Substitutions in a minibinder against a YwgA family protein

The target was a YwgA family protein from Brevibacillus.

Target sequence: MLNRHAKIIRLIEIVGEVSGRKKLQKMVYIGKHLEMDFDERYEFHMYGPYSEELTLRVDELCNMGLLDEQMESKGAIHMYRYSLNETGHDFLKFHEVDFGSGERAILRMNEENSRFLELVSTILYFNHLPYEEMKGKIFTFKSKQRYTEEEIQKGQAFIEELRALMKEDGGSLLMQ

Starting binder sequence: QLTLEELEEELDDLEDYLYDIEMDLYYNPGSMSPVEIEEAIKEIKEIIKKIEEAMDEIEEREQQ

Computed backbone of the complex, before any changes:
Amino acid sequence: MLNRHAKIIRLIEIVGEVSGRKKLQKMVYIGKHLEMDFDERYEFHMYGPYSEELTLRVDELCNMGLLDEQMESKGAIHMYRYSLNETGHDFLKFHEVDFGSGERAILRMNEENSRFLELVSTILYFNHLPYEEMKGKIFTFKSKQRYTEEEIQKGQAFIEELRALMKEDGGSLLMQ
Amino acid sequence: QLTLEELEEELDDLEDYLYDIEMDLYYNPGSMSPVEIEEAIKEIKEIIKKIEEAMDEIEEREQQ
């Protein structure tokens, strides 16, 4: 039962801090596409892939006192930040989670902002389509975001970078 | 006066906040006054549009 909770807080422990609810949603979705064993189910919404289960689980983790949610006011807007507290770190000592090579992919994802991870998530959602069709879907469903073809190509390269990190085993690269 | 990088950061922050409001409205539609939420969303979208226009102007100048 608590394995699902441990996976989420282990992700946050690896990176130290996740800045934003949208960013956390996209990181877990991308992780699922990298075959990390996250349990939360995703559906496609106005902002791309989203999981109600993940939102509820984050609320549970905060209510259990394992995860800190900090809200900052920046003018008229509010920003959220997630980090583990000491109790969360102690919990992981007794509920170990091993992402293996996925740890490096998690670190790499957290280096990017939520806008870019939203694009990457959308690319992955349409990854079964030929490039021109996938590009058309992004321009149609994400027109308000004004993604460029250059950004889409950067997103594809990023996905390949993450896949390479998942296969890295002490410095070896897999050929495709 | 703002640089392209500063405008991009402002835009990211606004879009993240808009995401939080719209997802909360979608899953918790009775939590706040609908008129106040709709006005807040409208104001944020107008600010986003102005920032995007400013970014476009900077990019056009830099390319000459």

All structures and binding effects described here were computed, and none was measured experimentally.

Trial 1 made D13K, and its predicted consequence for complex formation was a loss relative to the starting design, which remained the baseline. In binder helix 1, D13 had formed a salt bridge with target K74 and rested against target M79. Lysine kept the M79 contact but lost the bridge, and a positive charge probably suited the neighborhood of K74 poorly.

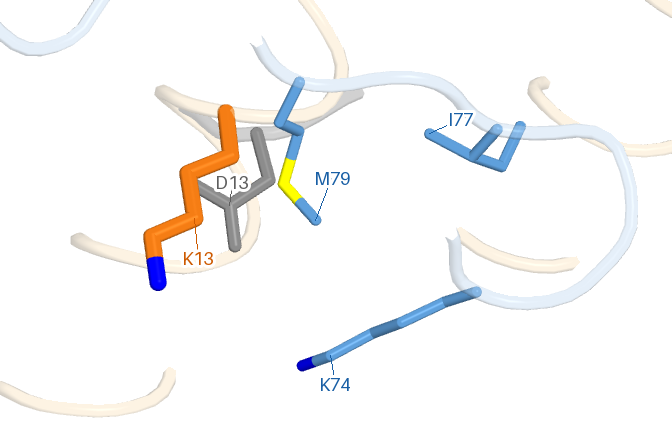
Binder D13K, with the old side chain in gray, the new one in orange and target K74, I77 and M79 in blue. The close-ups each come from a single predicted structure, whose polar contacts are dashed; the text counts only contacts that most of the models share.

In trial 2, L18Q/D20S/E52I appeared to impair predicted binding severely. Binder position 18 lost a marginal contact with target Y47, and the shorter S20 only grazed target R21 and Y80. In helix 2, I52 could not replace the salt bridge to target R146. The bridges from binder D13 and D16 also disappeared, and no single substitution could be blamed.

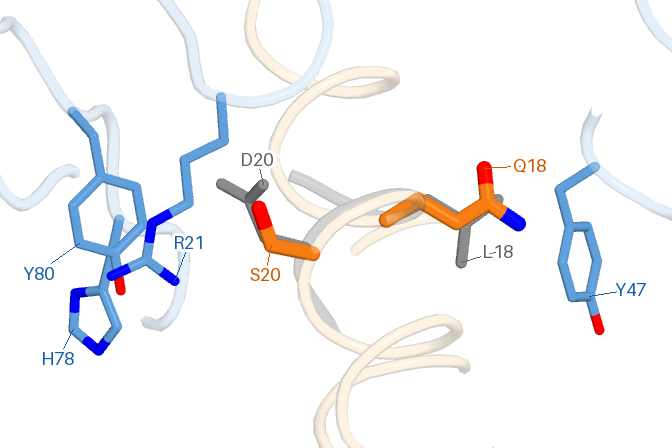
Binder D20S and L18Q with target R21, Y47, H78 and Y80.

With D20A/E22D, in trial 3, the binder was expected to bind far worse. Binder A20 lost target Y80 and scarcely reached R21, whereas D22 kept the hydrogen bond to target Y47 and added contact with M46. Binder D16 again lost its bridge to target K22. Together with trial 2, this suggested a cost to trimming D20, although neither trial isolated it.

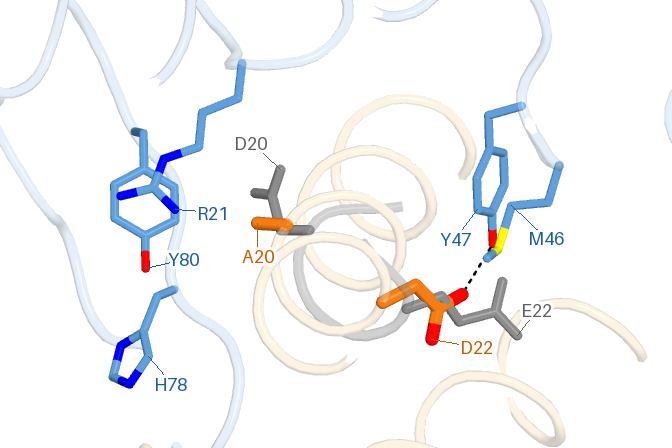
Binder D20A and E22D with target R21, M46, Y47 and Y80.

Trial 4, Y17M, gave a worse predicted binder. Binder Y17 had lain against target I77 and H78, and methionine retained both while also reaching A76. The flat, rigid ring may have fitted this strand better than a flexible chain did.

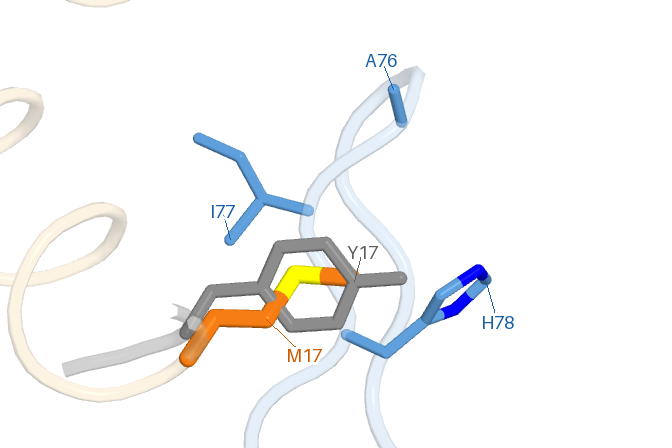
Binder Y17M with target A76, I77 and H78.

In trial 5, Y17D in the binder greatly weakened modelled binding. The variant could not be placed reliably on the target. A short, charged side chain was presumably a poor replacement for the ring that had covered target I77 and H78.

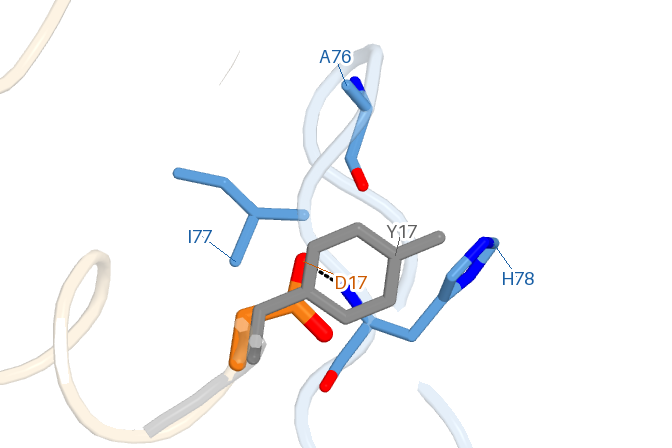
Binder Y17D with target A76, I77 and H78.

Against the baseline, the D20E variant of trial 6 was predicted to bind more weakly. Binder E20 still touched target R21 and Y80, and gained a salt bridge and a backbone hydrogen bond with R21. These local gains did not explain the result, although binder E52 lost its bridge to target R146, so the longer side chain may have shifted the fit elsewhere.

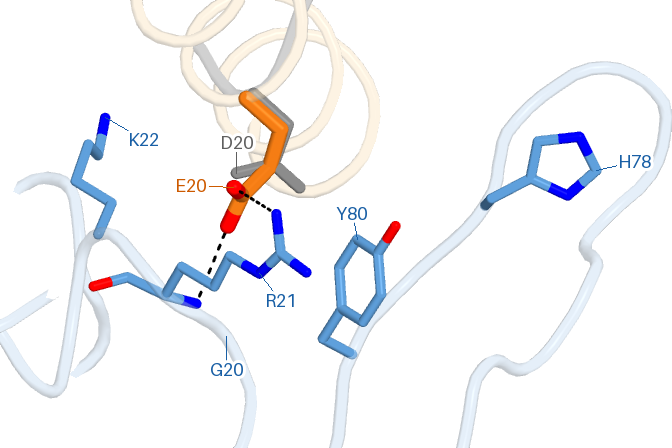
Binder D20E with target R21, K22, H78 and Y80.

Trial 7 made D13Y/E22Q, and the computed consequence was a loss in binding. Binder Y13 lay against target K74, I77 and M79 and hydrogen-bonded to the nearby backbone, but gave up the salt bridge to K74, which passed to binder E10. Binder Q22 stayed against target Y47 without its hydrogen bond. As in trial 6, added contacts did not ensure improvement.

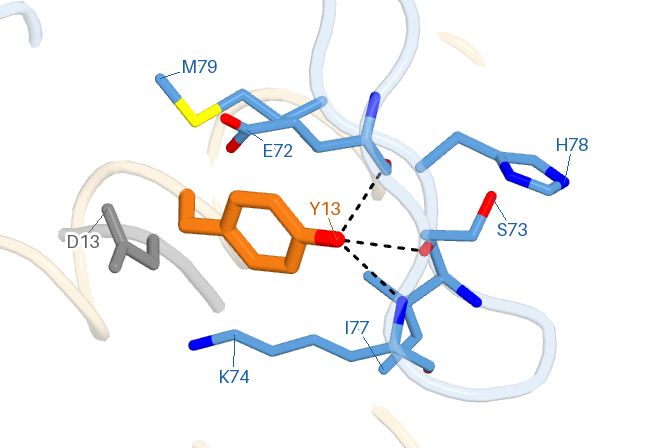
Binder D13Y with target E72, K74, I77 and M79.

In trial 8, E22R appeared to have essentially no effect on predicted binding and was not retained. Arginine preserved both the packing and the hydrogen bond with target Y47, which binder M23 now touched as well. Tolerance of a charge reversal suggested that charge mattered little at this position.

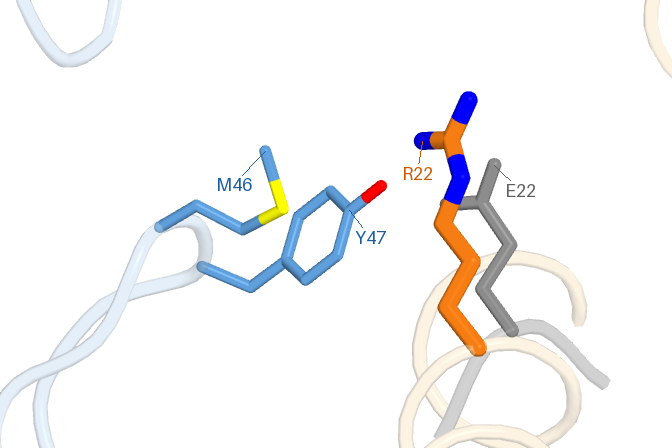
Binder E22R with target M46 and Y47.

With E15Q/L18M/Y19P, in trial 9, far worse binding was expected, and no dependable bound arrangement emerged. Binder E15 and L18 had made little or no contact, while Y19 had sat against target K22, Y47 and Y50. Proline removed that ring and, lacking a backbone amide hydrogen, may have disrupted helix 1, though its effect was not tested alone.

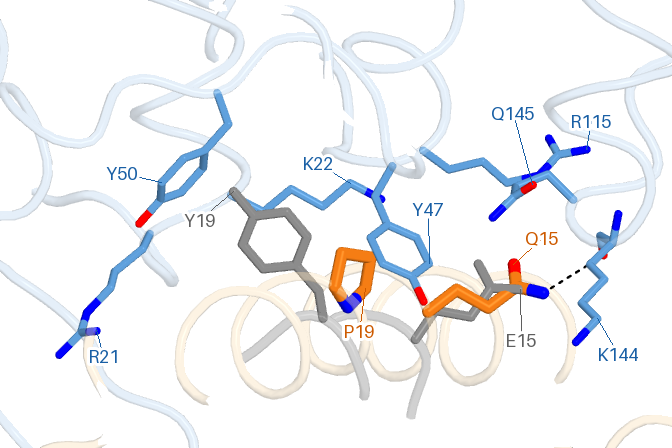
Binder Y19P and E15Q with target K22, Y47, Y50 and R115.

Trial 10, D16I/Y17V/Y26N, gave a much worse predicted binder, whose position on the target was uncertain. The substitutions removed the carboxylate that had engaged target K22 and S114, the ring against target I77 and H78, and the ring against target H45. Isoleucine, valine and asparagine are also modest to poor helix formers, so several causes were plausible.

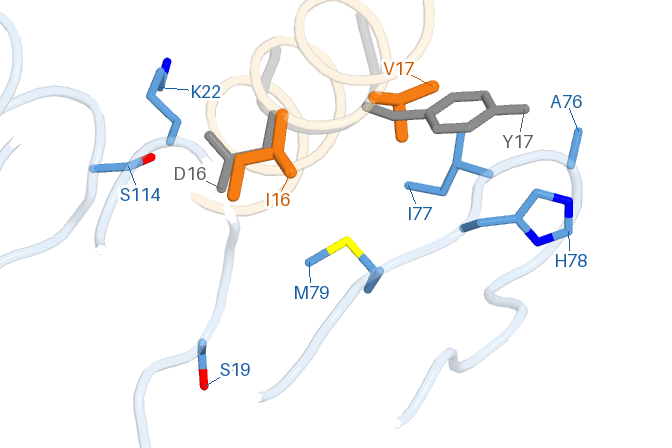
Binder D16I and Y17V, superimposed on the earlier design's pose, with target K22, I77, H78 and S114.

In trial 11, Y19W/M23T in the binder strengthened modelled binding, and the variant became the baseline. Binder W19 kept contact with target K22 and Y50, extended to R21 and Q25, and hydrogen-bonded to the backbone of Y47. Binder T23 touched both target Y47 and Y50, where methionine had touched only Y50, and binder Y26 also reached Y47. The larger indole may have filled this surface better, with threonine making room one helical turn away, but their contributions were not separated.

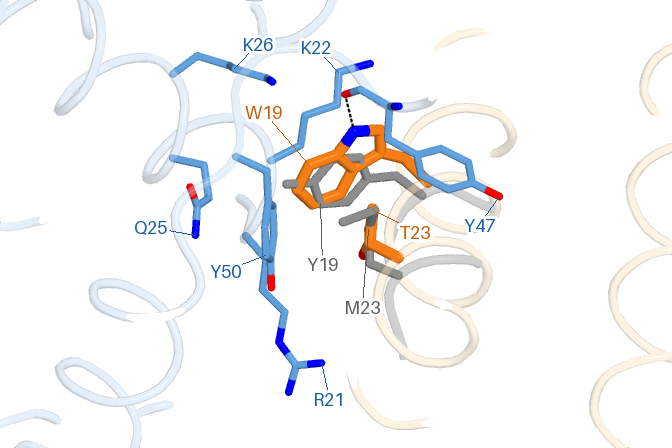
Binder Y19W and M23T with target R21, K22, Q25, Y47 and Y50.

Against that baseline, the M55Q variant of trial 12 was predicted to bind far more tightly, and it was carried forward. In binder helix 2, M55 had made no persistent target contact. Glutamine hydrogen-bonded to the backbone of target K144 and to target R146, against which it also packed. Its amide probably anchored helix 2 to a polar patch that methionine could not use. Binder L11 and D12 also gained contacts along target N113 to R115.

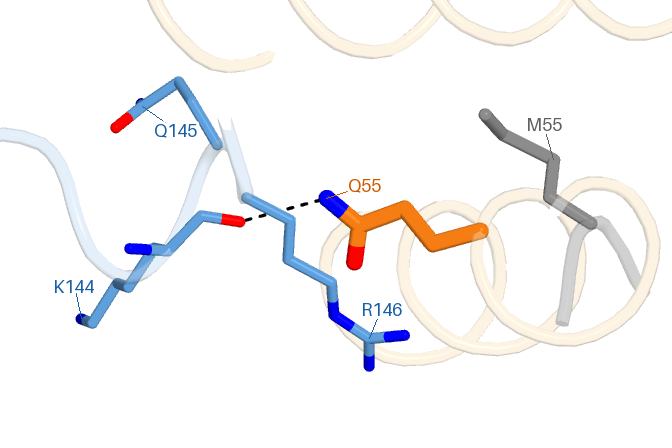
Binder M55Q, with the old binder superimposed on the new pose, beside target K144, Q145 and R146.

Trial 13 made Y27F, with no appreciable difference in predicted complex formation, and the baseline stood. Phenylalanine met target H45, Y50 and E52 just as tyrosine had, suggesting that the hydroxyl was dispensable.

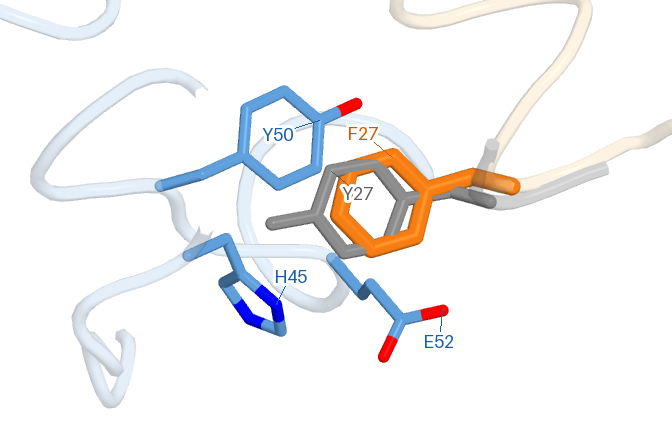
Binder Y27F with target H45, Y50 and E52.

In trial 14, Y26H/K49A appeared to leave computed binding about the same and was not adopted. The smaller binder H26 kept target Y47 but lost H45 and M46, contacts that may therefore have been peripheral. Binder position 49, in helix 2, had no stable target contact with either side chain.

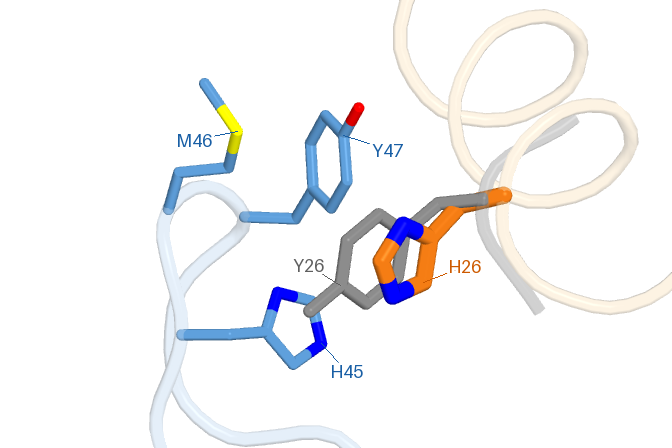
Binder Y26H with target H45, M46 and Y47.

With D16A/E22Q/Y27F, in trial 15, the binder was expected to bind better, and it became the baseline. Binder A16 gave up the salt bridge to target K22 and the hydrogen bond to S114, only brushing those residues and M79. Binder Q22 and F27 kept their predecessors' contacts. Binder E15 newly rested against target R115, though close to the like charge of target E118. The contacts did not clearly explain the gain. Alanine may have stabilized the helix or avoided the cost of burying a charge, but it was not tested alone.

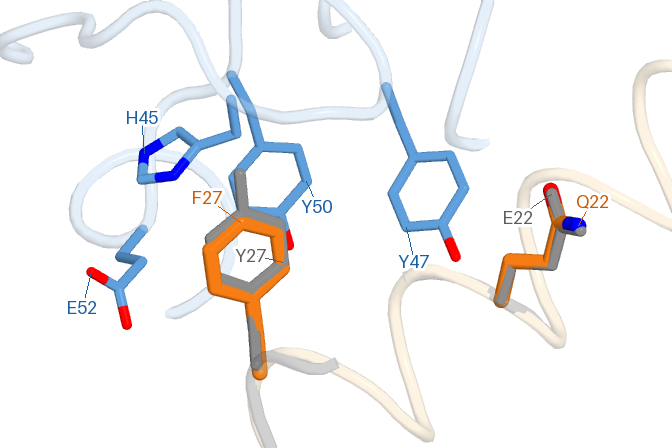
Binder Y27F and E22Q with target H45, Y47, Y50 and E52.

Trial 16, A16L/Q22I, gave a far worse predicted binder with no reliable placement. Leucine may have crowded target K22, M79 and S114, consistent with the isoleucine at this position in trial 10. However, binder I22 also replaced a polar side chain beside target Y47 and could have contributed.

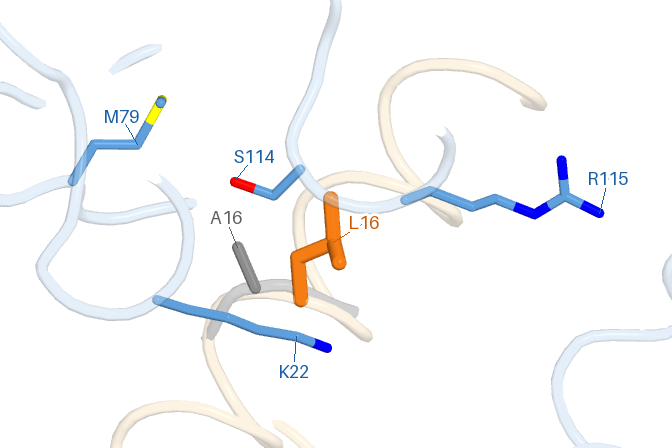
Binder A16L with target K22, M79, S114 and R115.

The best design overall came from trial 15 and carried D16A/Y19W/E22Q/M23T/Y27F/M55Q. Its interface was modelled with confidence, and it was predicted to bind far better than the starting design.

Final binder sequence: QLTLEELEEELDDLEAYLWDIQTDLYFNPGSMSPVEIEEAIKEIKEIIKKIEEAQDEIEEREQQ

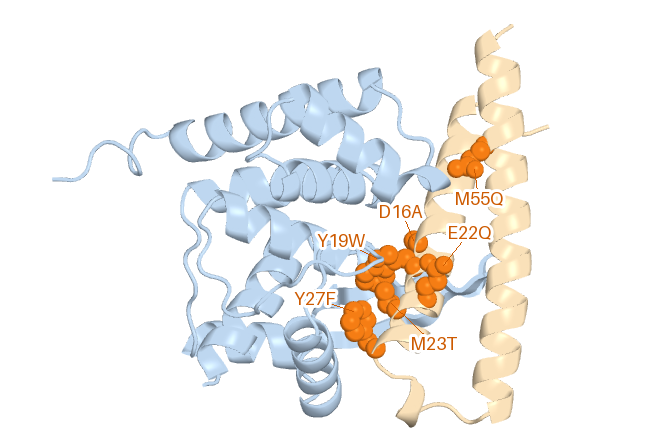
The final complex, with the target in pale blue, the binder in pale orange and side chains that differ from the start as orange spheres.

Overall, the predictions favored a helix 1 with an aromatic face: binder Y17 against target I77 and H78, W19 paired with T23 around target K22, Y47 and Y50, and either tested ring at positions 26 and 27. They favored aspartate at binder position 13, facing target K74, and at position 20, beside target R21. Binder position 16 accommodated alanine or aspartate, and position 22 accepted long polar side chains of differing charge. In helix 2, glutamine at binder position 55, bonded to target K144 and R146, gave the largest predicted gain.

Acidic binder residues completed the final interface, with D12 at target N113 to R115 and salt bridges from E9 to target K74, E15 to target R115, D24 to target R21, and D56 and E59 to target R146. The predictions disfavored lysine at binder position 13, loss of the ring at 17 and lengthening of D20. On the less direct evidence of combined substitutions, they also disfavored trimming D20, proline at 19 and bulky aliphatic side chains at 16.